Interviewer: A lone tryptophan sits among the arginines and leucines of this site on a bacterial molybdenum cofactor carrier. We start from a 65-residue minibinder.

Target sequence: MSGDTGAGTLDRVVSGGQTGVDRAALDAAREMGIPFGGWCPRGRRAEDGPIPATYPLRETPSGGYPERTAWNVRDSDGTLVITRGKPRGGTGLTVSLARRAGRPVLVVDLEAGYRVSDARAFLAENDIRVLNVAGPRESETPGIHDEAVGFLRELLS

Starting binder: QEELEELEEELDLELFEGFNPEDKKDMEAFQRTMAKKQKAGQKATDEDFRILIKIIKRMEEREGQ

This is the structural model for those sequences.
């Protein structure tokens, strides 16, 4: 008997490939056997150098982070933001882009009272098949990669 | 919905604080268009995303980001 809700119908996980939450999403999807990819900037830019080729990301025409962020919002069914505290910087940009474009977005603040079931409900309520995942880079929020992997293992299982 | 709209306004203030009046005017016009589309059950198009990105890039370039 299938007890899966929302997450079991996911076709793909996408992100921008940056350190932190972006990378965690790709790592978790690979671990869980879920197709993954997304858009990264021209040159495969990330704070830790060019994104390794083992991540199957496509490059946007420009090297800017805003374009690839917008393309991942556009080319997904909804966006899950994982953060500690209020979204800021590039994470805040992701939230703003999704909301202004009228796309589903959920912010999970690991410092607040969150529930994985809320994220599962978000996926189901919006019929999300391609999930974009975003959040702070590792240098901004040290430790966030491993925390996001932990959250995503539970969500995607 | 009021809570989501309030959060969106707060995020905008933090992201776009101090941008010039023309960028603010362009963003407000974009938001009015998207509000109409949302009420009509229409999704943002590739053109809509292109416009939004263009406004944001101008604002970021002025801040030296």
């Amino acid at each position: 008997m299938s007890g899966d809700t929302g997450a079991g119908t996911l076709d793909r996980v996408v992100s921008g490939g940056q350190t932190g939450v972006d990378r965690a999403a790709l790592d978790a999807a690979r671990e869980m056997g879920i197709p993954f990819g997304g858009w990264c900037p021209r040159g495969r830019r990330a704070e830790d150098g060019p994104i390794p080729a083992t991540y199957p990301l496509r490059e946007t025409p420009s090297g800017g982070y805003p374009e690839r962020t917008a393309w991942n919002v556009r080319d997904s069914d909804g966006t899950l933001v994982i953060t500690r505290g209020k979204p800021r910087g590039g994470t805040g940009l992701t939230v703003s882009l999704a909301r202004r474009a009228g796309r589903p977005v959920l912010v999970v603040d690991l410092e607040a009272g969150y529930r994985v079931s809320d994220a599962r409900a978000f996926l189901a309520e919006n019929d999300i098949r391609v999930l974009n995942v975003a959040g702070p880079r590792e240098s901004e929020t040290p430790g966030i990669h491993d925390e996001a992997v932990g959250f995503l293992r539970e969500l995607l299982s | 919905q009021e809570e989501l709209e309030e959060l969106e306004e707060e995020l905008d203030l933090e992201l776009f604080e101090g941008f010039n009046p023309e960028d603010k005017k362009d963003m407000e016009a974009f938001q009015r268009t998207m509000a109409k589309k949302q009420k009509a059950g229409q999704k943002a198009t590739d053109e809509d995303f292109r416009i939004l990105i263009k406004i944001i890039k101008r604002m970021e370039e002025r801040e030296g980001q």

What kind of evidence do we have?

Designer: All the structures and binding outcomes here are computed, and none is measured. The starting binder has no reliable placement on the target.

Interviewer: Which way does predicted binding move with E14Y/M27D/Q31E?

Designer: Nowhere; it stays about flat. These edits to the binder's first two helices leave it unplaced, so there are no contacts to interpret.

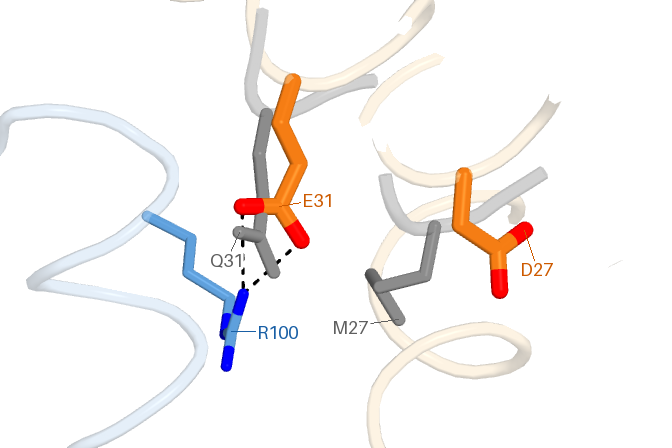
Q31E and M27D near target Arg100, with old side chains gray, new ones orange and target residues blue. In every panel, a dashed line is a polar contact in that particular model; the text follows the consensus of the predictions, so the two can differ.

Interviewer: Is predicted binding diminished with E2K/T33R/E60F?

Designer: No, it is enhanced, and all three edits are kept. The binder now settles, with Phe60 in its third helix against target Leu93, while Lys2 and Arg33 find no lasting partner. An aromatic ring plausibly suits that leucine better than an acid does, though the edits share the credit.

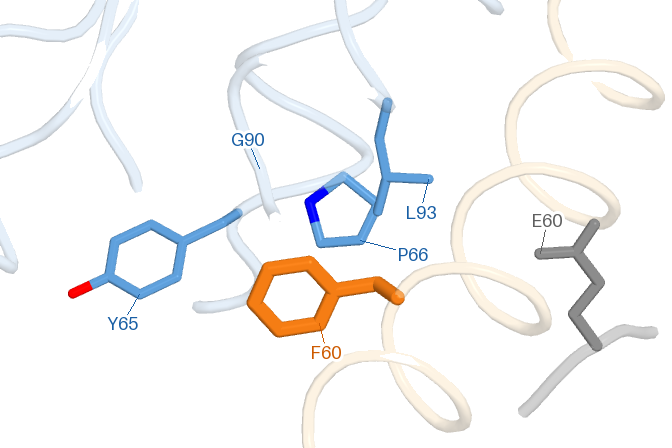
E60F with target Tyr65, Pro66, Gly90 and Leu93, the old binder overlaid on the new pose.

Interviewer: Verdict on I53L/I55M?

Designer: Detrimental, by prediction. In the third helix, Ile53 rests against target Glu67 and Ala70, and Ile55 grazes target Arg100. After the edits, the binder has no dependable placement. Both replacements are hydrophobic, so shape may matter here.

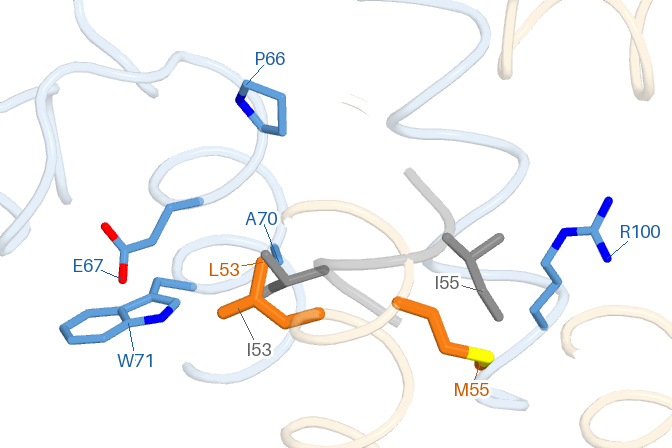
I53L and I55M with target Pro66, Glu67, Ala70, Trp71 and Arg100.

Interviewer: Does A44G/E63D outperform the best design so far?

Designer: No, it is predicted to underperform badly. The binder's loop residue Ala44 leans on target Ala101, and its Glu63 brushes target Gly89 and Leu93. With both shortened, the placement becomes uncertain. Glycine removes a methyl group and may also loosen the loop.

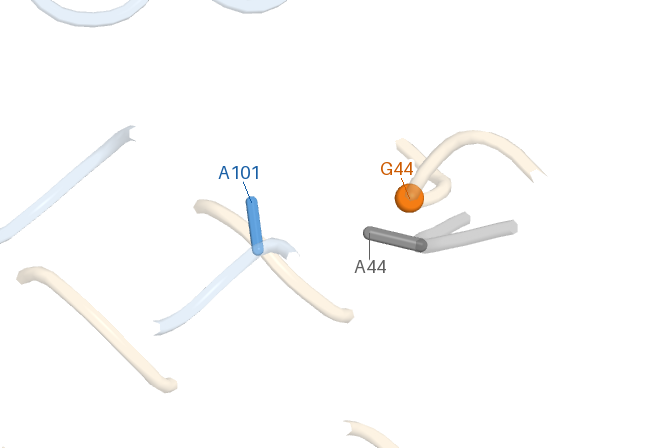
A44G beside target Ala101.

Interviewer: Where does E9R take predicted binding?

Designer: It stays about level, so the edit is dropped. Neither side chain at this first-helix position holds the target. The binder shifts, gaining first-helix contacts with target Pro87, Ser96 and Arg99 while losing others at Arg100 and Ala101, perhaps an even trade.

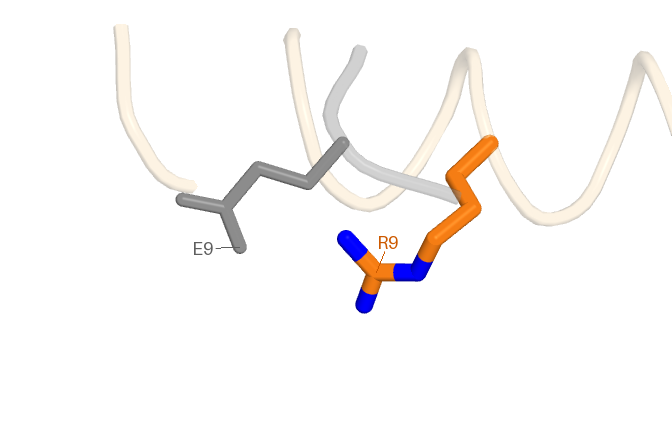
E9R, with the old binder overlaid on the new pose and no target residue close enough to draw.

Interviewer: Does E3Y/E5T weaken predicted binding?

Designer: No, it strengthens it, and both edits carry forward. These positions in the binder's opening loop have no stable contact before or after, so the effect looks indirect. The binder repositions: its Glu8 forms a salt bridge with target Arg99 and its Leu11 meets target Gly92, while Leu52 and Ile53 give up some contacts.

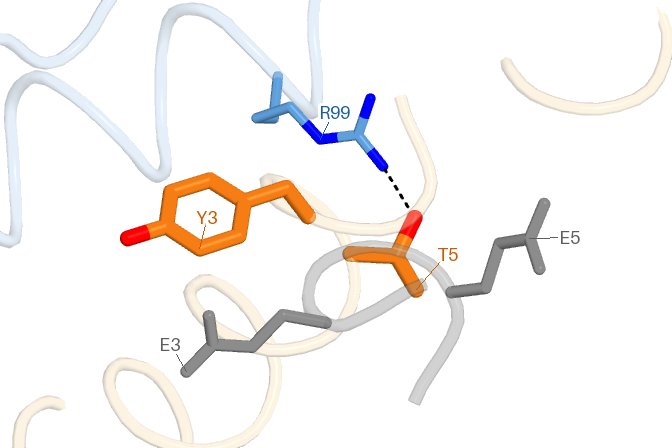
E3Y and E5T with target Arg99, the old binder overlaid on the new pose.

Interviewer: What is the verdict on E8L/L52K/I53R?

Designer: Detrimental in the prediction. Binder Glu8 loses its bridge to target Arg99, Leu52 leaves target Leu97, and Ile53 leaves target Ala70 and Trp71. The binder sits differently, with none of the replacements engaged. Removing a charge pair and putting charges on a hydrophobic face could both hurt.

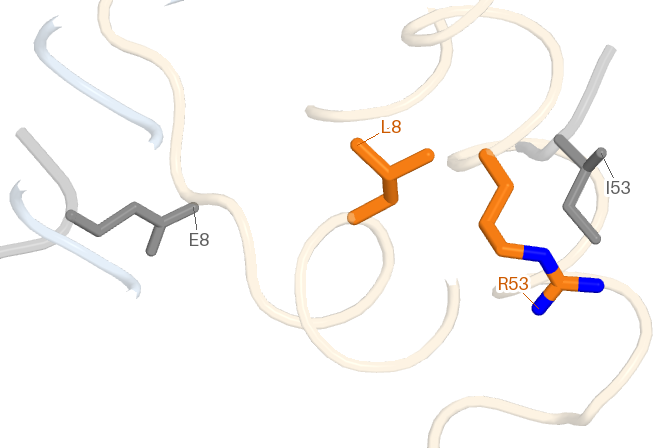
I53R and E8L, with the old binder overlaid on the new pose and no target residue close enough to draw.

Interviewer: Is it correct to say that E14S beats the best design so far?

Designer: No, its predicted binding is far weaker. Glu14, in the binder's first helix, pairs with Lys86 and Arg88 on a target loop. Serine is short and uncharged, and holds neither. Because this edit comes alone, it argues strongly for an acid here.

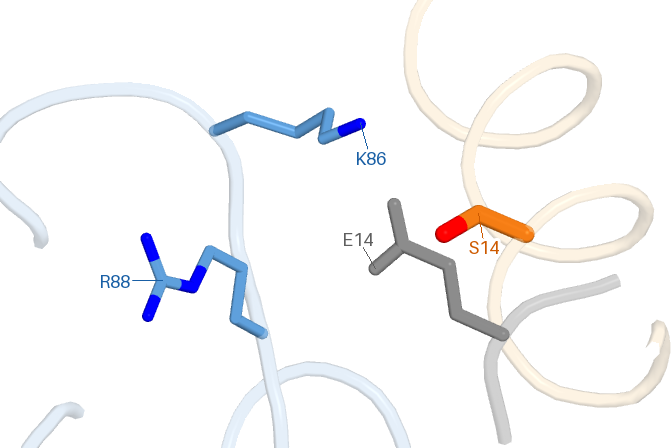
E14S with target Lys86 and Arg88.

Interviewer: Which direction does predicted binding move with T5S/F60L?

Designer: Downward. Binder position 5 stays out of contact, and Leu60 meets target Pro66 just as Phe60 does. But the binder slides: Leu52 gains target Arg100, while Glu8 loses target Arg99 and Leu11 loses target Gly92. The larger ring may help seat the binder, though T5S could also be responsible.

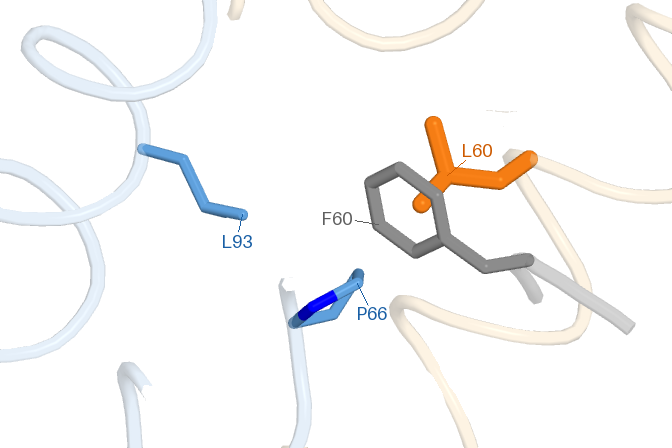
F60L with target Pro66 and Leu93.

Interviewer: Is predicted binding diminished with M34I?

Designer: Yes, it is. Met34, in the binder's second helix, lies against target Ala101, whereas isoleucine only skims Arg100, Ala101 and Gly102. The longer, flexible methionine probably reaches that helix end more easily.

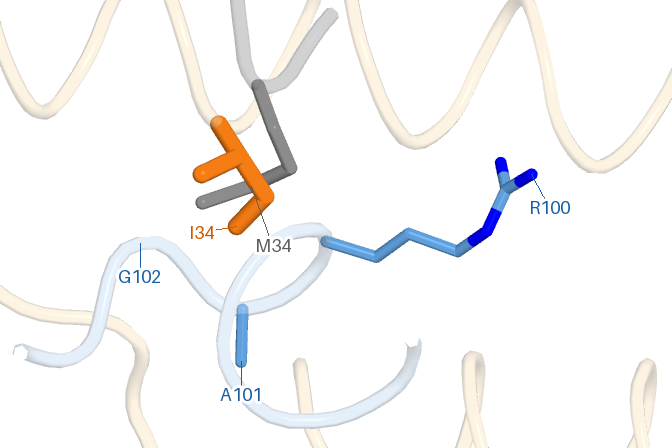
M34I with target Arg100, Ala101 and Gly102.

Interviewer: Your verdict on L13Q?

Designer: Beneficial, as modelled, and it joins the best design so far. Neither residue at this first-helix position engages the target, so contacts don't explain the gain. Glutamine may simply suit an exposed spot better.

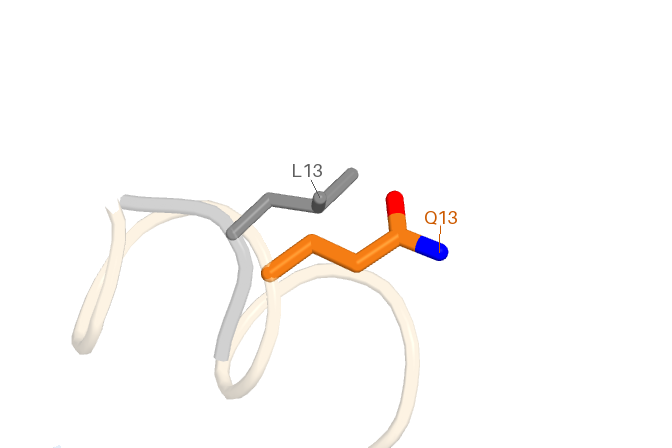
L13Q, with no target residue close enough to draw.

Interviewer: Does L4D/E9R/D23E outperform the best design so far?

Designer: No, it is predicted to underperform. The binder loses Leu4's faint touch on target Arg99 and Val107, and its new Arg9 sits near Arg99, where like charges may repel. Position 23 stays unengaged. As the binder shifts, it gains contacts with target Lys86, Leu93 and Ser96, but its Lys57 loses a salt bridge to target Glu67.

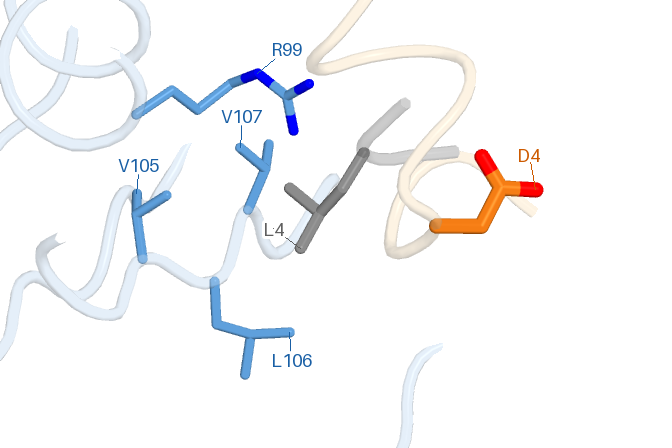
L4D with target Arg99, Val105, Leu106 and Val107.

Interviewer: Which way does predicted binding go with E8R/L11R/F49Y?

Designer: Sharply downward, with no trustworthy placement left. Beforehand, binder Glu8 bridges to target Arg99, Leu11 covers target Pro87, and Phe49 nestles among target Val73, Arg74, Ala101 and Arg103. Two new arginines facing a basic surface are plausible culprits, but tyrosine's hydroxyl may also fit poorly.

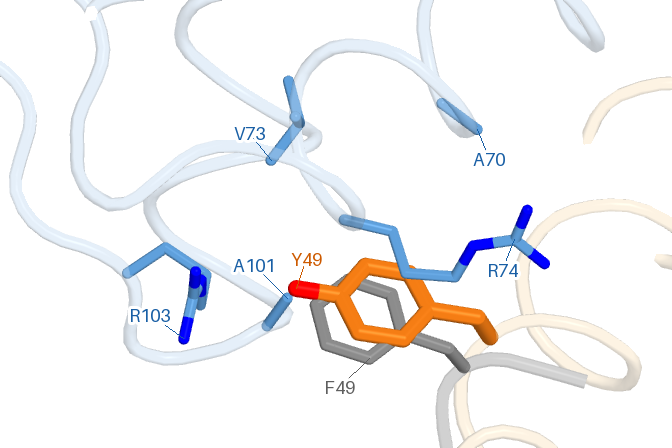
F49Y with target Ala70, Val73, Arg74, Ala101 and Arg103.

Interviewer: Does Q1M/E8D/M34I reduce predicted binding?

Designer: Yes. Binder Met1 sits more firmly on target Leu106 than glutamine does, and the shorter Asp8 keeps the Arg99 bridge but loses target Val95. Ile34 makes only glancing contacts. Binder Phe30 leaves target Arg100, despite gains at target Lys86 and Gly92. M34I is already unfavorable alone, so the blame need not fall on aspartate.

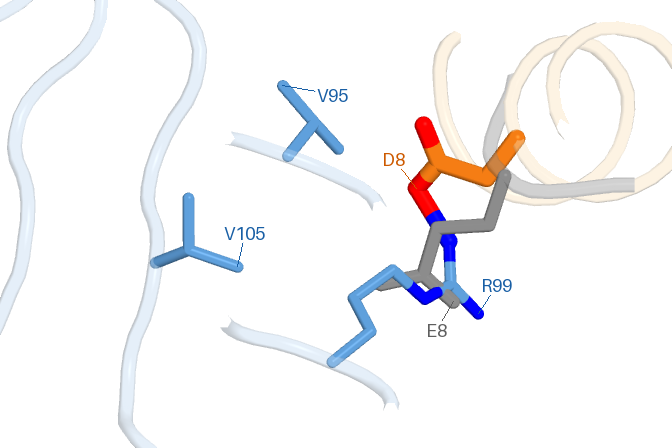
E8D with target Val95, Arg99 and Val105.

Interviewer: And the verdict on Q1M/L4D/E9R?

Designer: Beneficial, by prediction, so all three are kept. Binder positions 1 and 4 lose their light contacts, including those with target Leu106 and Val107, and position 9 stays free. That doesn't explain the gain. L4D/E9R also appears in a weaker candidate with D23E, so context evidently matters.

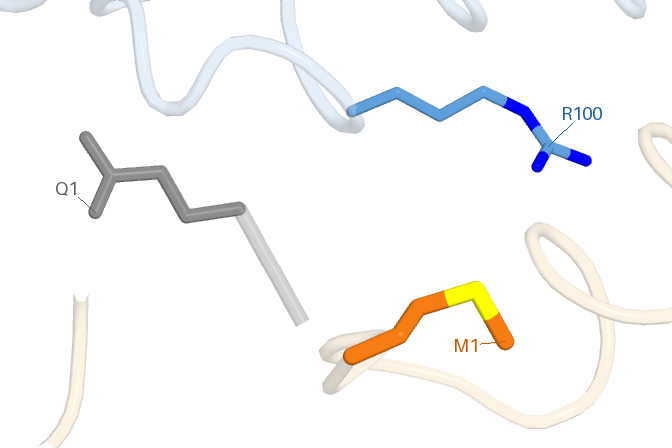
Q1M with target Arg100, the old binder overlaid on the new pose.

Interviewer: Would you say E8T/F30L outperforms the best design so far?

Designer: No, it falls far behind in predicted binding. Binder Thr8 touches target Val95 but cannot replace the Arg99 salt bridge, and Leu30 lacks the phenylalanine's contact with target Arg100. The binder moves, its opening loop reaching target Leu106, Phe122 and Glu125. That apparently cannot offset further losses: Glu14's bridge to target Arg88 and Gln31's hydrogen bond to Arg100.

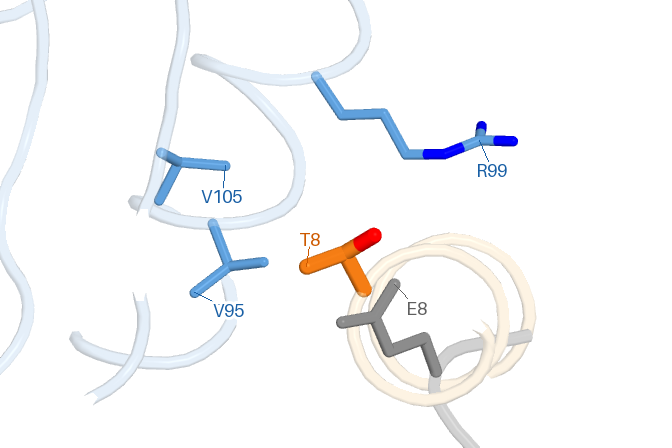
E8T with target Val95, Arg99 and Val105.

Interviewer: Which direction does A35E move predicted binding?

Designer: Neither; it is about unchanged, and alanine stays. Both residues at this second-helix position remain clear of the target, which probably explains the tolerance.

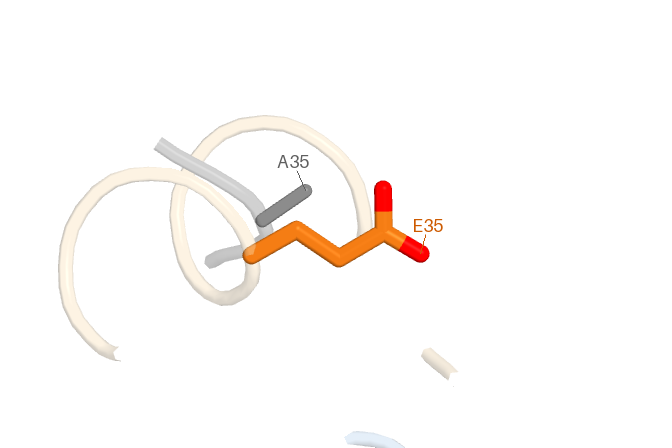
A35E, with no target residue close enough to draw.

Interviewer: Is predicted binding diminished with E8T/Q38V/I53V?

Designer: Yes, greatly. Binder Thr8 again trades the Arg99 bridge for target Val95. Val38 loses glutamine's light contact with target residues 99 to 102, and the smaller Val53 gives up target Trp71, only grazing Glu67 and Ala70. The same drift toward target Phe122 and Glu125 appears, with losses at Arg88, Arg100 and Glu67. E8T is the shared suspect, though it never comes alone.

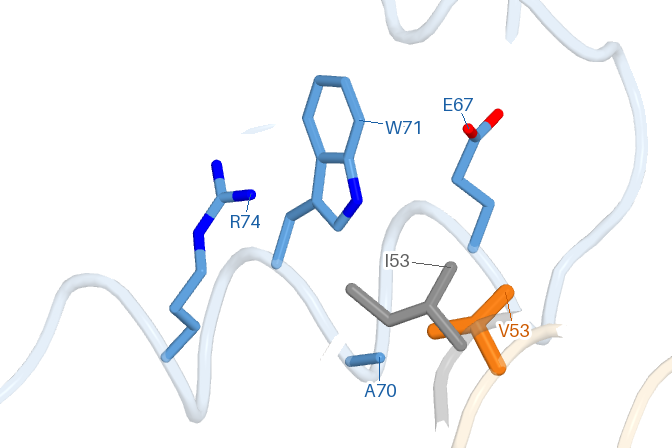
I53V with target Glu67, Ala70, Trp71 and Arg74.

Interviewer: Which design comes out best overall?

Designer: The one combining E2K/T33R/E60F, E3Y/E5T, L13Q and Q1M/L4D/E9R. Its predicted binding is far better than the starting binder's, and its modelled interface is confident. Of the edited residues, only Phe60 holds the target steadily.

Final binder: MKYDTELERELDQELFEGFNPEDKKDMEAFQRRMAKKQKAGQKATDEDFRILIKIIKRMFEREGQ

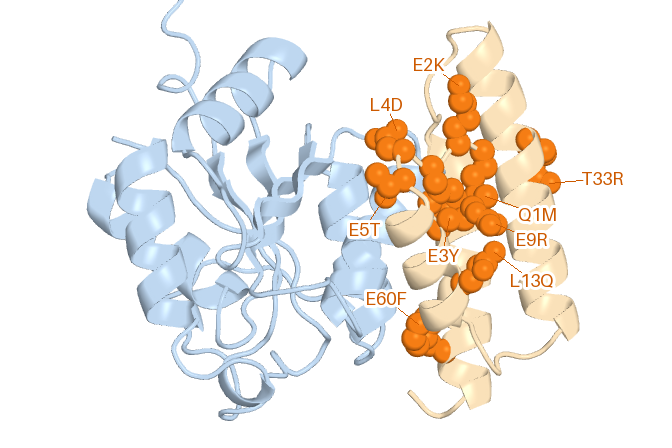
The final complex, with the target pale blue, the binder pale orange and side chains that differ from the start as orange spheres.

Interviewer: So what does this target want from a binder?

Designer: The predictions favor acids facing its basic residues. On the binder's first helix, Glu8 pairs with target Arg99, Glu14 with Arg88, and Asp12 with Arg100 while hydrogen bonding to Ser96. Binder leucines 7, 11 and 15 cover the target's Lys86, Pro87, Gly92 and Leu93. From the second helix, Met27, Phe30 and Gln31 gather around target Arg100, with Gln31 adding a hydrogen bond.

On the third helix, they favor large hydrophobic side chains: Phe49 against target Arg74, Ala101 and Arg103, Leu52 and Ile56 against Leu97, Ile53 against Ala70 and Trp71, and Phe60 against Pro66 and Leu93. Binder Lys57 adds a salt bridge to target Glu67.

The clearest things to avoid are serine at binder position 14 and isoleucine at 34, each unfavorable alone. With less certainty, since those edits come in groups, the predictions also disfavor removing the acid at 8, putting positive charge at 11, 52 or 53, and shrinking the side chains at 30, 53 or 60.